# Mutating a nanobody against an Xre/MbcA/ParS-like antitoxin domain

The target is an antitoxin Xre/MbcA/ParS-like toxin-binding domain-containing protein from Paracoccaceae, possibly just one domain of it.

Target sequence: MDQLIAEIEVYTAARGISPQNLLRKVINAPWGQWQKWKDGTSSPTMIIADKLRDFMVANPAVETPEDAT

Starting nanobody: QVQLVESGGGLVQAGDSLRLSCAASGRTSSTLAVAWFRQAPGKEREFVAAIIWLFGATYYADSVRGRFTISKDNAKNTVNLRMNSLKSEDTAIYYCAAVKLPSHYDFSDESLYDYWGQGTQVTVSS

Structure prediction before any mutation:
Amino acid sequence: MDQLIAEIEVYTAARGISPQNLLRKVINAPWGQWQKWKDGTSSPTMIIADKLRDFMVANPAVETPEDAT
Amino acid sequence: QVQLVESGGGLVQAGDSLRLSCAASGRTSSTLAVAWFRQAPGKEREFVAAIIWLFGATYYADSVRGRFTISKDNAKNTVNLRMNSLKSEDTAIYYCAAVKLPSHYDFSDESLYDYWGQGTQVTVSS
């Protein structure tokens, strides 16, 4: 789970969107779902995690984010 | 644990191209990012390039942007650095580094990386 959190945060920063917007777009997540994953009070299923990773792979961020970071 | 082994270093002339490879082994399945750093004699180690393993986002130091290309090969578990238009100031030991769970997202920060290779020497003569 911690790796998925980091992957989502890096991806959404590169895309200029929020993690909550990604969750809504890909899995129609309810409000507050991102925060619960961040807090560790809930976690995605394997199927949900795979769906999010598959989306990020299929929709890559722009290749050169501004200035290394 | 992750073991990193760099290869492809050597002596070349200014203007030449060179390709470095970083082979990863061990528990590599949770690696988030891989980077290249370099250290010239008498200087501090500096960031060269990084790639996010899952979706291939890349980051470059300004000094190498447009000349160097970082890429990954999922099947071989390798990260490559293609270096074109080499200059004498590119002379350094090049290190491969990796992180599984970064504490922050500045991938140019060497303190982010937990696993390091032993380095490969690149020497560019004029």

Residues are numbered sequentially along each chain, not by an antibody scheme. All structures and binding outcomes here are computed, and none has been tested experimentally.

The binder starts against the target's N-terminal helix. In CDR1, the S30 backbone hydrogen-bonds to target Q3, and L32 rests on target A6. In CDR2, I52 meets target V10, while L54 and F55 span that helix and another carrying target R53, M56 and V57. CDR3 brings L101, Y105 and F107, with Y105 hydrogen-bonded to target E9.

Each step mutates the best design so far, called the reference.

## Step 1: T31P

If we introduce T31P, we see tighter predicted binding. This CDR1 position only grazes target Q3, before and after. The gains lie elsewhere: binder F55 reaches target A61, and the binder's K100 backbone hydrogen-bonds to Q3. Proline restricts the backbone and may settle the loop favorably. This variant becomes the reference.

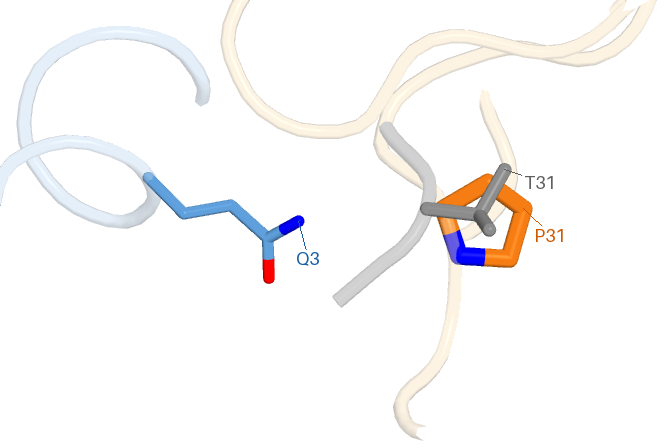
T31P near target Q3, with the old side chain gray, the new one orange and target residues blue. These views use one predicted model apiece and draw its polar contacts as dashes; only those that persist from model to model count as bonds in the text.

## Step 2: P31A+L32V+Y105F

For P31A+L32V+Y105F, the model reports severely impaired binding. Alanine removes the proline's constraint, and the shorter V32 only skims target A6 and E7. F105 stays against the helix but lacks the hydroxyl that bonded to target E9. The binder's K100 also loses its bond to target Q3. We keep the reference.

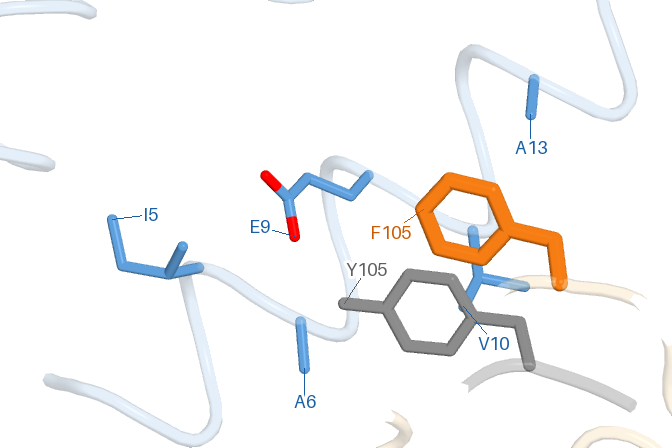
Y105F beside target A6, E9, V10 and A13.

## Step 3: F55M+Y59W+Y105I

Variant F55M+Y59W+Y105I shows a large predicted loss in affinity. It cannot be placed reliably, so we can reason only from the old contacts. Binder F55 lay against target V10, Y11, M56 and A61, a largely nonpolar patch that may suit a flat ring better than flexible methionine. Tryptophan enlarges a marginal CDR2 contact, and isoleucine cannot bond to target E9.

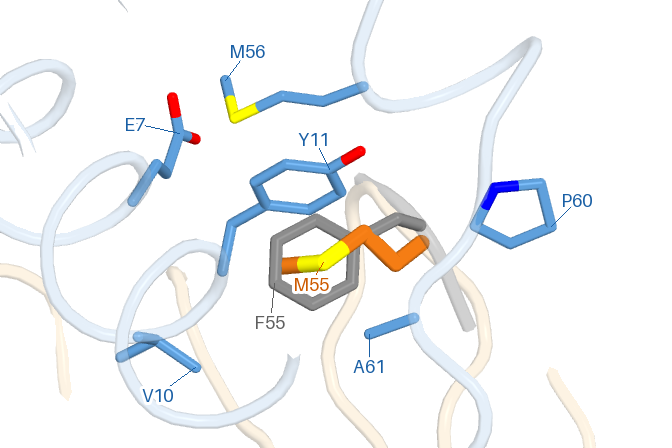
F55M among target V10, Y11, M56 and A61.

## Step 4: L54P+P102I+F107Y

In the calculation, L54P+P102I+F107Y appears to compromise binding badly, and no dependable pose emerges. Proline shortens the leucine that bridged target E7, R53, M56 and V57, and could distort CDR2. In CDR3, isoleucine loosens the backbone beside target A6, while tyrosine brings a hydroxyl toward nonpolar target V10. Any of these could be responsible.

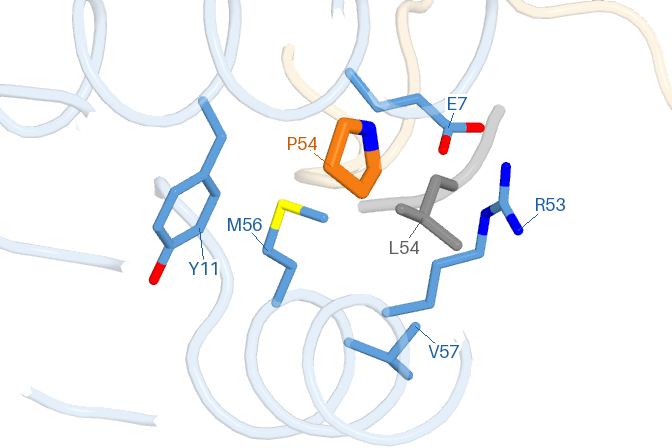
L54P, laid onto the earlier design's pose, near target E7, R53, M56 and V57.

## Step 5: L54I+F55L+Y105F

The combination L54I+F55L+Y105F sharply weakens predicted affinity, leaving the binder's position uncertain. All three replacements are hydrophobic, but isoleucine branches closer to the backbone, leucine lacks the ring that met target Y11, and phenylalanine cannot bond to target E9. Greasiness alone does not seem sufficient.

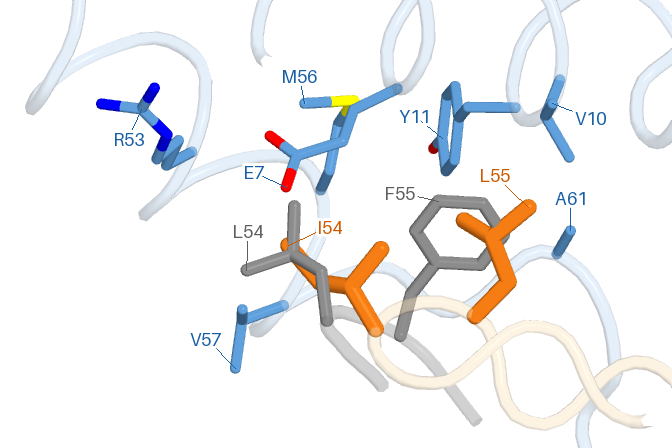
L54I and F55L near target E7, V10, Y11, M56 and V57.

## Step 6: S30K

Relative to the reference, S30K makes a roughly equivalent binder in the model. Both residues hydrogen-bond to target Q3 through the backbone, which probably explains why the side chain matters little. The reference stays, still with serine.

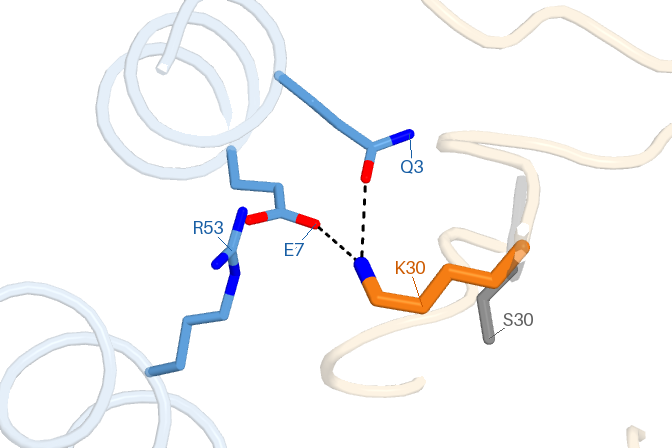
S30K near target Q3, E7 and R53.

## Step 7: L32S+F55L

With L32S+F55L, we see much looser predicted binding and no trustworthy pose. Small, polar serine replaces the leucine covering target A6 and E7, while CDR2 loses its ring against target V10 and Y11. Both mutations plausibly leave less nonpolar surface buried.

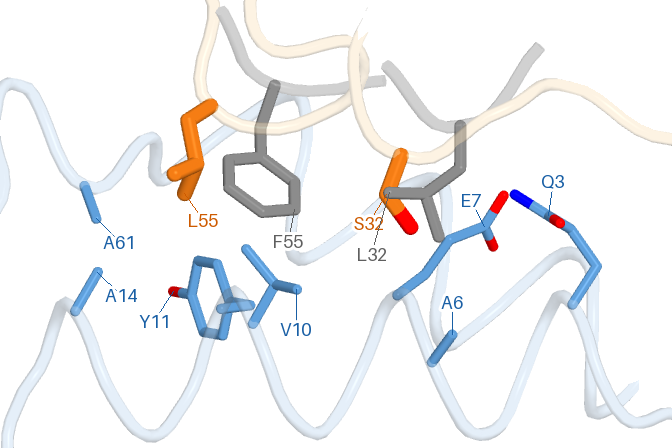
L32S and F55L near target A6, E7, V10 and Y11.

## Step 8: L32F+Y59S

The model's verdict on L32F+Y59S is improved binding. F32 keeps target A6 and E7 and extends to V10. Where Y59 merely brushed V10, S59 lies against T64, in the target loop beyond the helices. Binder I52, F55 and A57 also gain contacts with that loop, at T64, P60 and A61 respectively.

Removing the bulky tyrosine may let the loop approach CDR2, although neither mutation is tested alone. Both enter the reference.

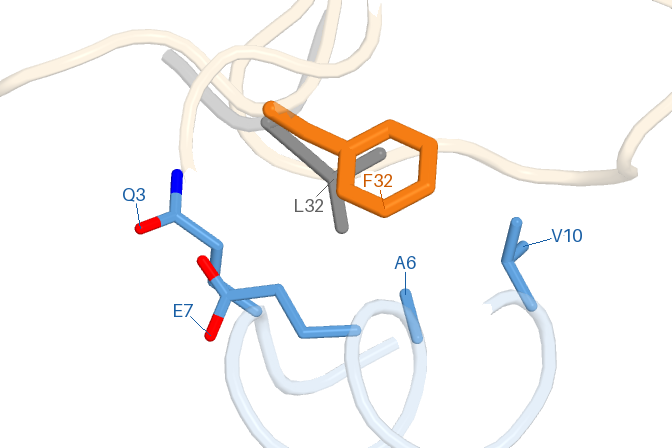
L32F beside target A6, E7 and V10.

## Step 9: F32N+F55V+F107I

Against the target, F32N+F55V+F107I gives a steep drop in computed affinity, with no credible placement. Each phenylalanine touched target V10. Swapping them for a polar amide and smaller branched side chains probably strips away much of the cover around that valine.

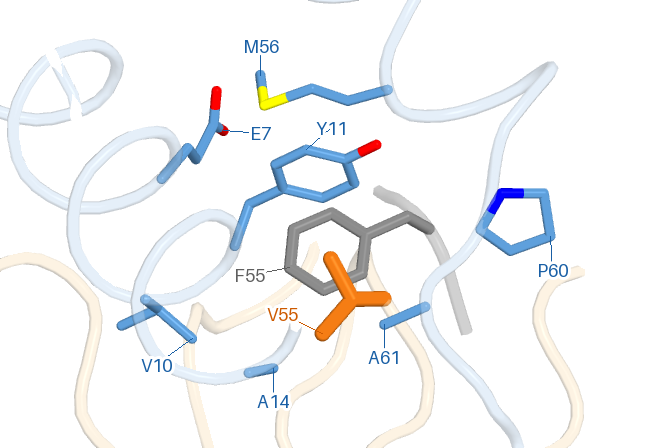
F55V among target V10, Y11, M56, P60 and A61.

## Step 10: F32D

According to the model, F32D appears to damage binding severely, and the pose becomes unreliable. This time a single mutation is responsible. Aspartate replaces a ring lying on target A6, E7 and V10, so it likely both sacrifices nonpolar contact and repels the acidic E7.

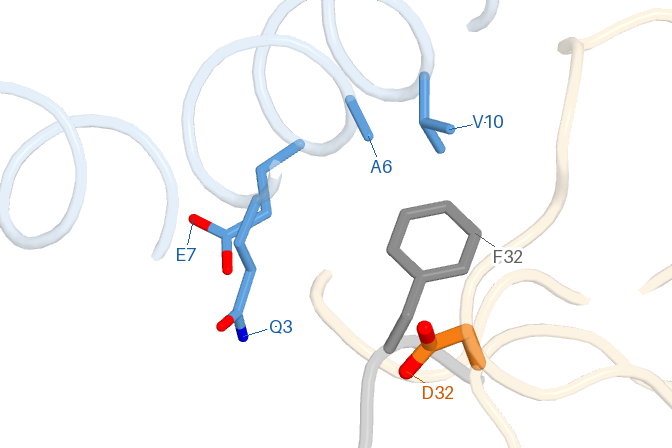
F32D near target A6, E7 and V10.

## Step 11: Y105H

On its own, Y105H greatly weakens predicted affinity. The CDR3 tyrosine touched target M1, A6, E9, V10 and A68 and hydrogen-bonded to E9. Histidine keeps only E9 and V10, without the bond, and binder D106 loses target T69. The smaller, more polar ring seems to cover this surface poorly.

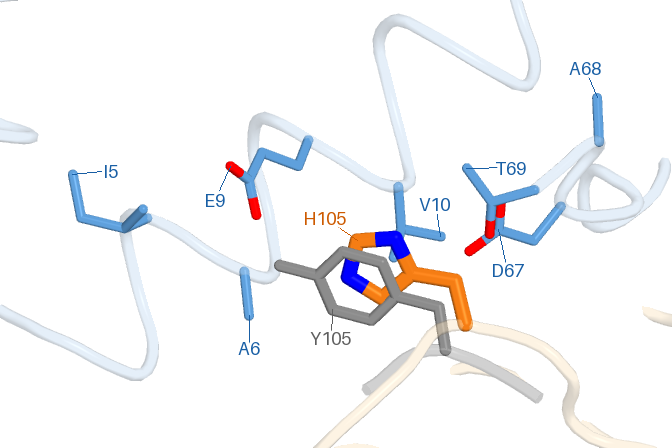
Y105H near target A6, E9, V10 and A68.

## Step 12: A57Y+Y105T

Compared with the reference, A57Y+Y105T is predicted to be a far poorer binder. Binder A57 sat against target A61, E63 and T64, whereas tyrosine touches A14 and E63. The binder's T58 loses its backbone bond to target V62, suggesting that the added bulk crowds the loop away. Meanwhile, short T105 retains only target V10.

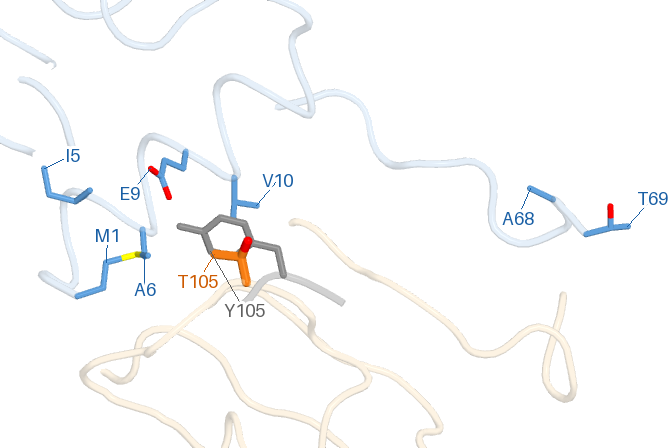
Y105T near target A6, E9 and V10.

## Step 13: L54F+T58S+Y105F

If we introduce L54F+T58S+Y105F, predicted binding is much looser and the pose shifts. F54 keeps the leucine's partners, but S58 loses the backbone hydrogen bonds to target V62 and T64. F105 gives up the bond to target E9, and binder I52 leaves target V10 and T64. Backbone contacts can evidently vanish when only side chains are changed.

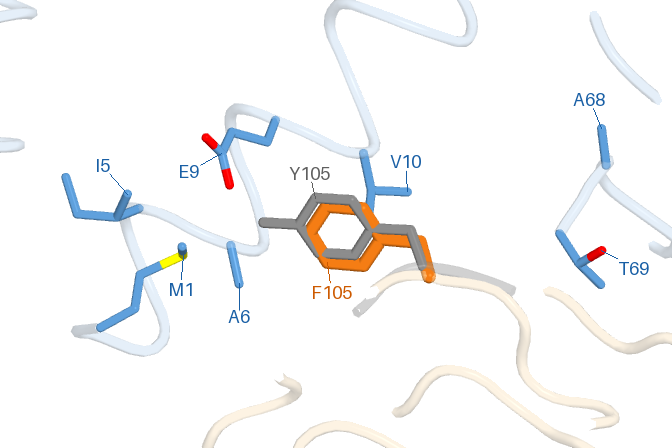
Y105F beside target A6, E9, V10 and A68.

## Step 14: P31S+L54M

For P31S+L54M, the model returns heavily impaired binding and cannot settle on a pose. Serine gives up the proline that helped CDR1, and methionine replaces the branched leucine against target E7, R53, M56 and V57. Both add flexibility, which may be costly here.

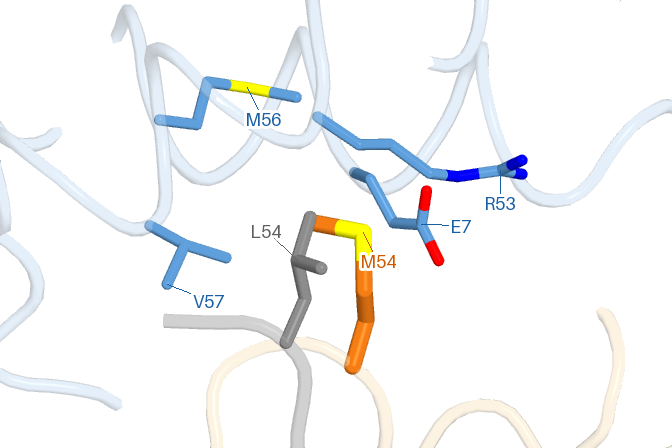
L54M near target E7, R53, M56 and V57.

## Step 15: S30K+F32L+Y105M

Variant S30K+F32L+Y105M shows a predicted gain in affinity. K30 keeps the backbone bond to target Q3, and the restored L32 holds A6 and E7 but not V10. M105 gives up the hydrogen bond to target E9, yet still lies against E9 and V10 and newly reaches A13 and P65. Binder S59 gains a hydrogen bond to target T64, while P102 and D106 lose target A6 and T69.

The bond to E9 is therefore dispensable in this setting, perhaps because a long, flexible side chain can link helix and loop. No mutation can take sole credit, and all three enter the reference.

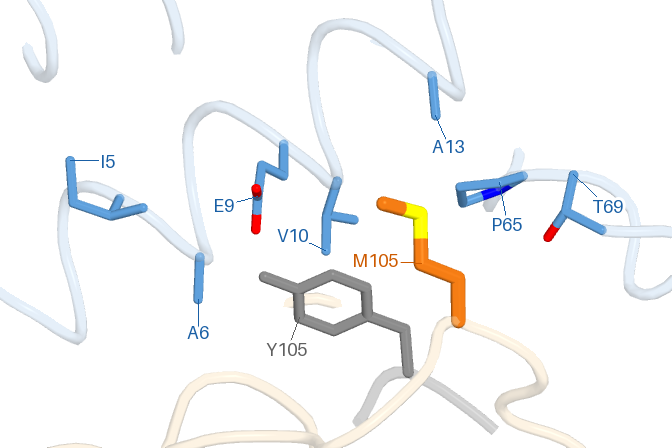
Y105M beside target E9, V10, A13 and P65.

## Step 16: F55R+T58N+F107Y

In the calculation, F55R+T58N+F107Y appears to undermine binding badly, leaving no convincing pose. Arginine brings charge to the patch around target V10, Y11 and M56. Asparagine alters the residue whose backbone pairs with target V62 and T64, and tyrosine adds polarity near V10. Their effects cannot be separated.

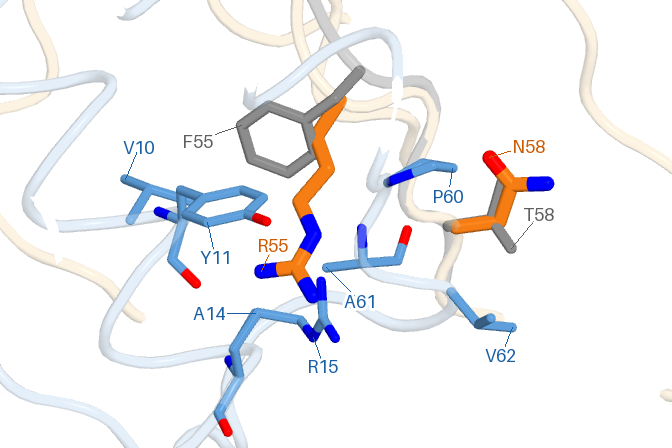
F55R and T58N, laid onto the earlier design's pose, near target V10, Y11, A61 and V62.

## Step 17: P31I+S59Y+M105Y

Together, P31I+S59Y+M105Y weaken predicted affinity considerably. I31 still only grazes target Q3. Y105 recovers the hydrogen bond to target E9, but Y59 loses the one to T64, and binder I52 and F55 lose their contacts with the target loop. This fits the idea that bulk at binder position 59 obstructs the loop.

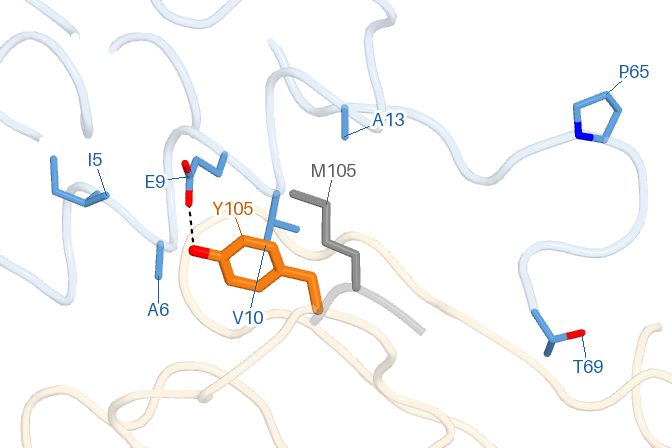
M105Y beside target E9, V10, A13 and P65.

## Step 18: A57G+S59Y+K100S

Next to the reference, A57G+S59Y+K100S is a much poorer binder in the model. S100 preserves the backbone bond to target Q3, so the trouble probably lies in CDR2. Glycine has no lasting contact where alanine met target A61, E63 and T64, and Y59 again loses T64.

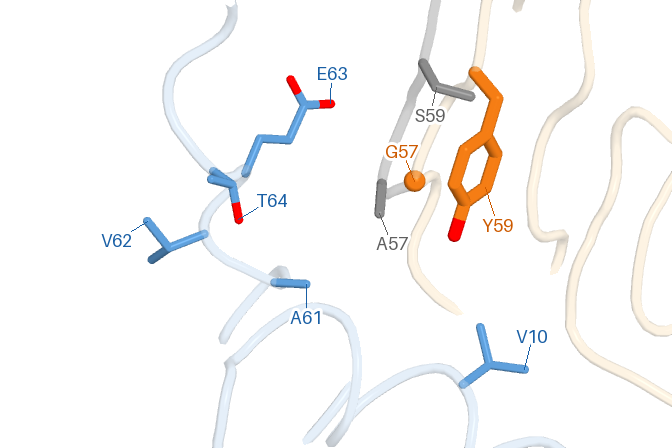
A57G and S59Y near target V10, A61, E63 and T64.

## Step 19: L54I+L101R

With L54I+L101R, we see far looser predicted binding and no reliable placement. Isoleucine reshapes the contact with target R53, M56 and V57. Arginine replaces the CDR3 leucine against target D2 and Q3, and although it might be expected to attract the aspartate, no benefit is evident. The reference stands.

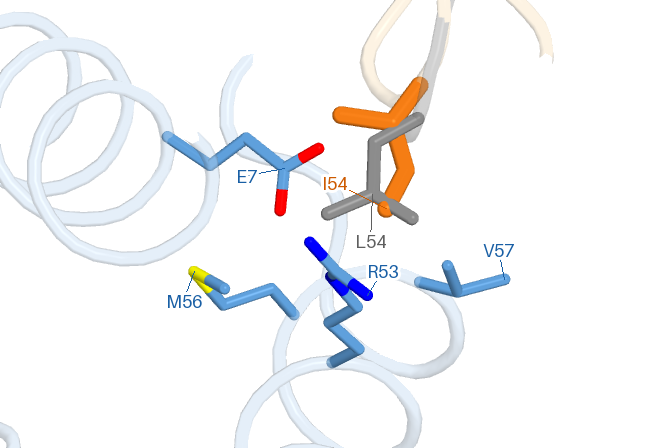
L54I near target E7, R53, M56 and V57.

## The resulting design

The best design comes from step 15 and carries S30K+T31P+Y59S+Y105M relative to the start. Its predicted binding is far better, and its interface is modelled with confidence.

Final sequence: QVQLVESGGGLVQAGDSLRLSCAASGRTSKPLAVAWFRQAPGKEREFVAAIIWLFGATSYADSVRGRFTISKDNAKNTVNLRMNSLKSEDTAIYYCAAVKLPSHMDFSDESLYDYWGQGTQVTVSS

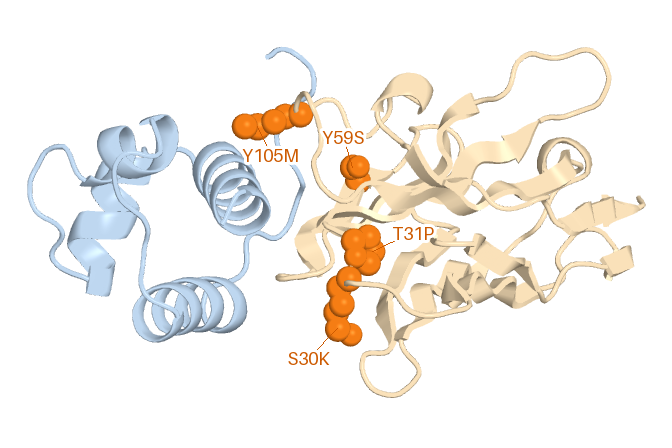
The final complex, with the target pale blue, the binder pale orange and side chains that differ from the start as orange spheres.

## What this target wants

The predictions favor nonpolar cover across the target's helices, centered on V10. On the binder, that means leucine or phenylalanine at 32, along with I52, L54, F55, L101 and F107. Every variant altering L54, F55 or F107 fares badly, though always with other mutations present. Position 105 seems to need a long, mostly nonpolar side chain: methionine or tyrosine serves, while histidine does not.

The models also favor a close fit to the target loop from P60 to P65, using the binder's small A57, the T58 backbone and a hydrogen-bonding S59. Proline is preferred at binder position 31, while position 30 contacts the target through its backbone and accepts serine or lysine.

The changes to avoid, by these predictions, are small or polar residues at binder position 32, especially aspartate, loss of the ring at 55, glycine at 57, and bulky aromatics at 57 or 59.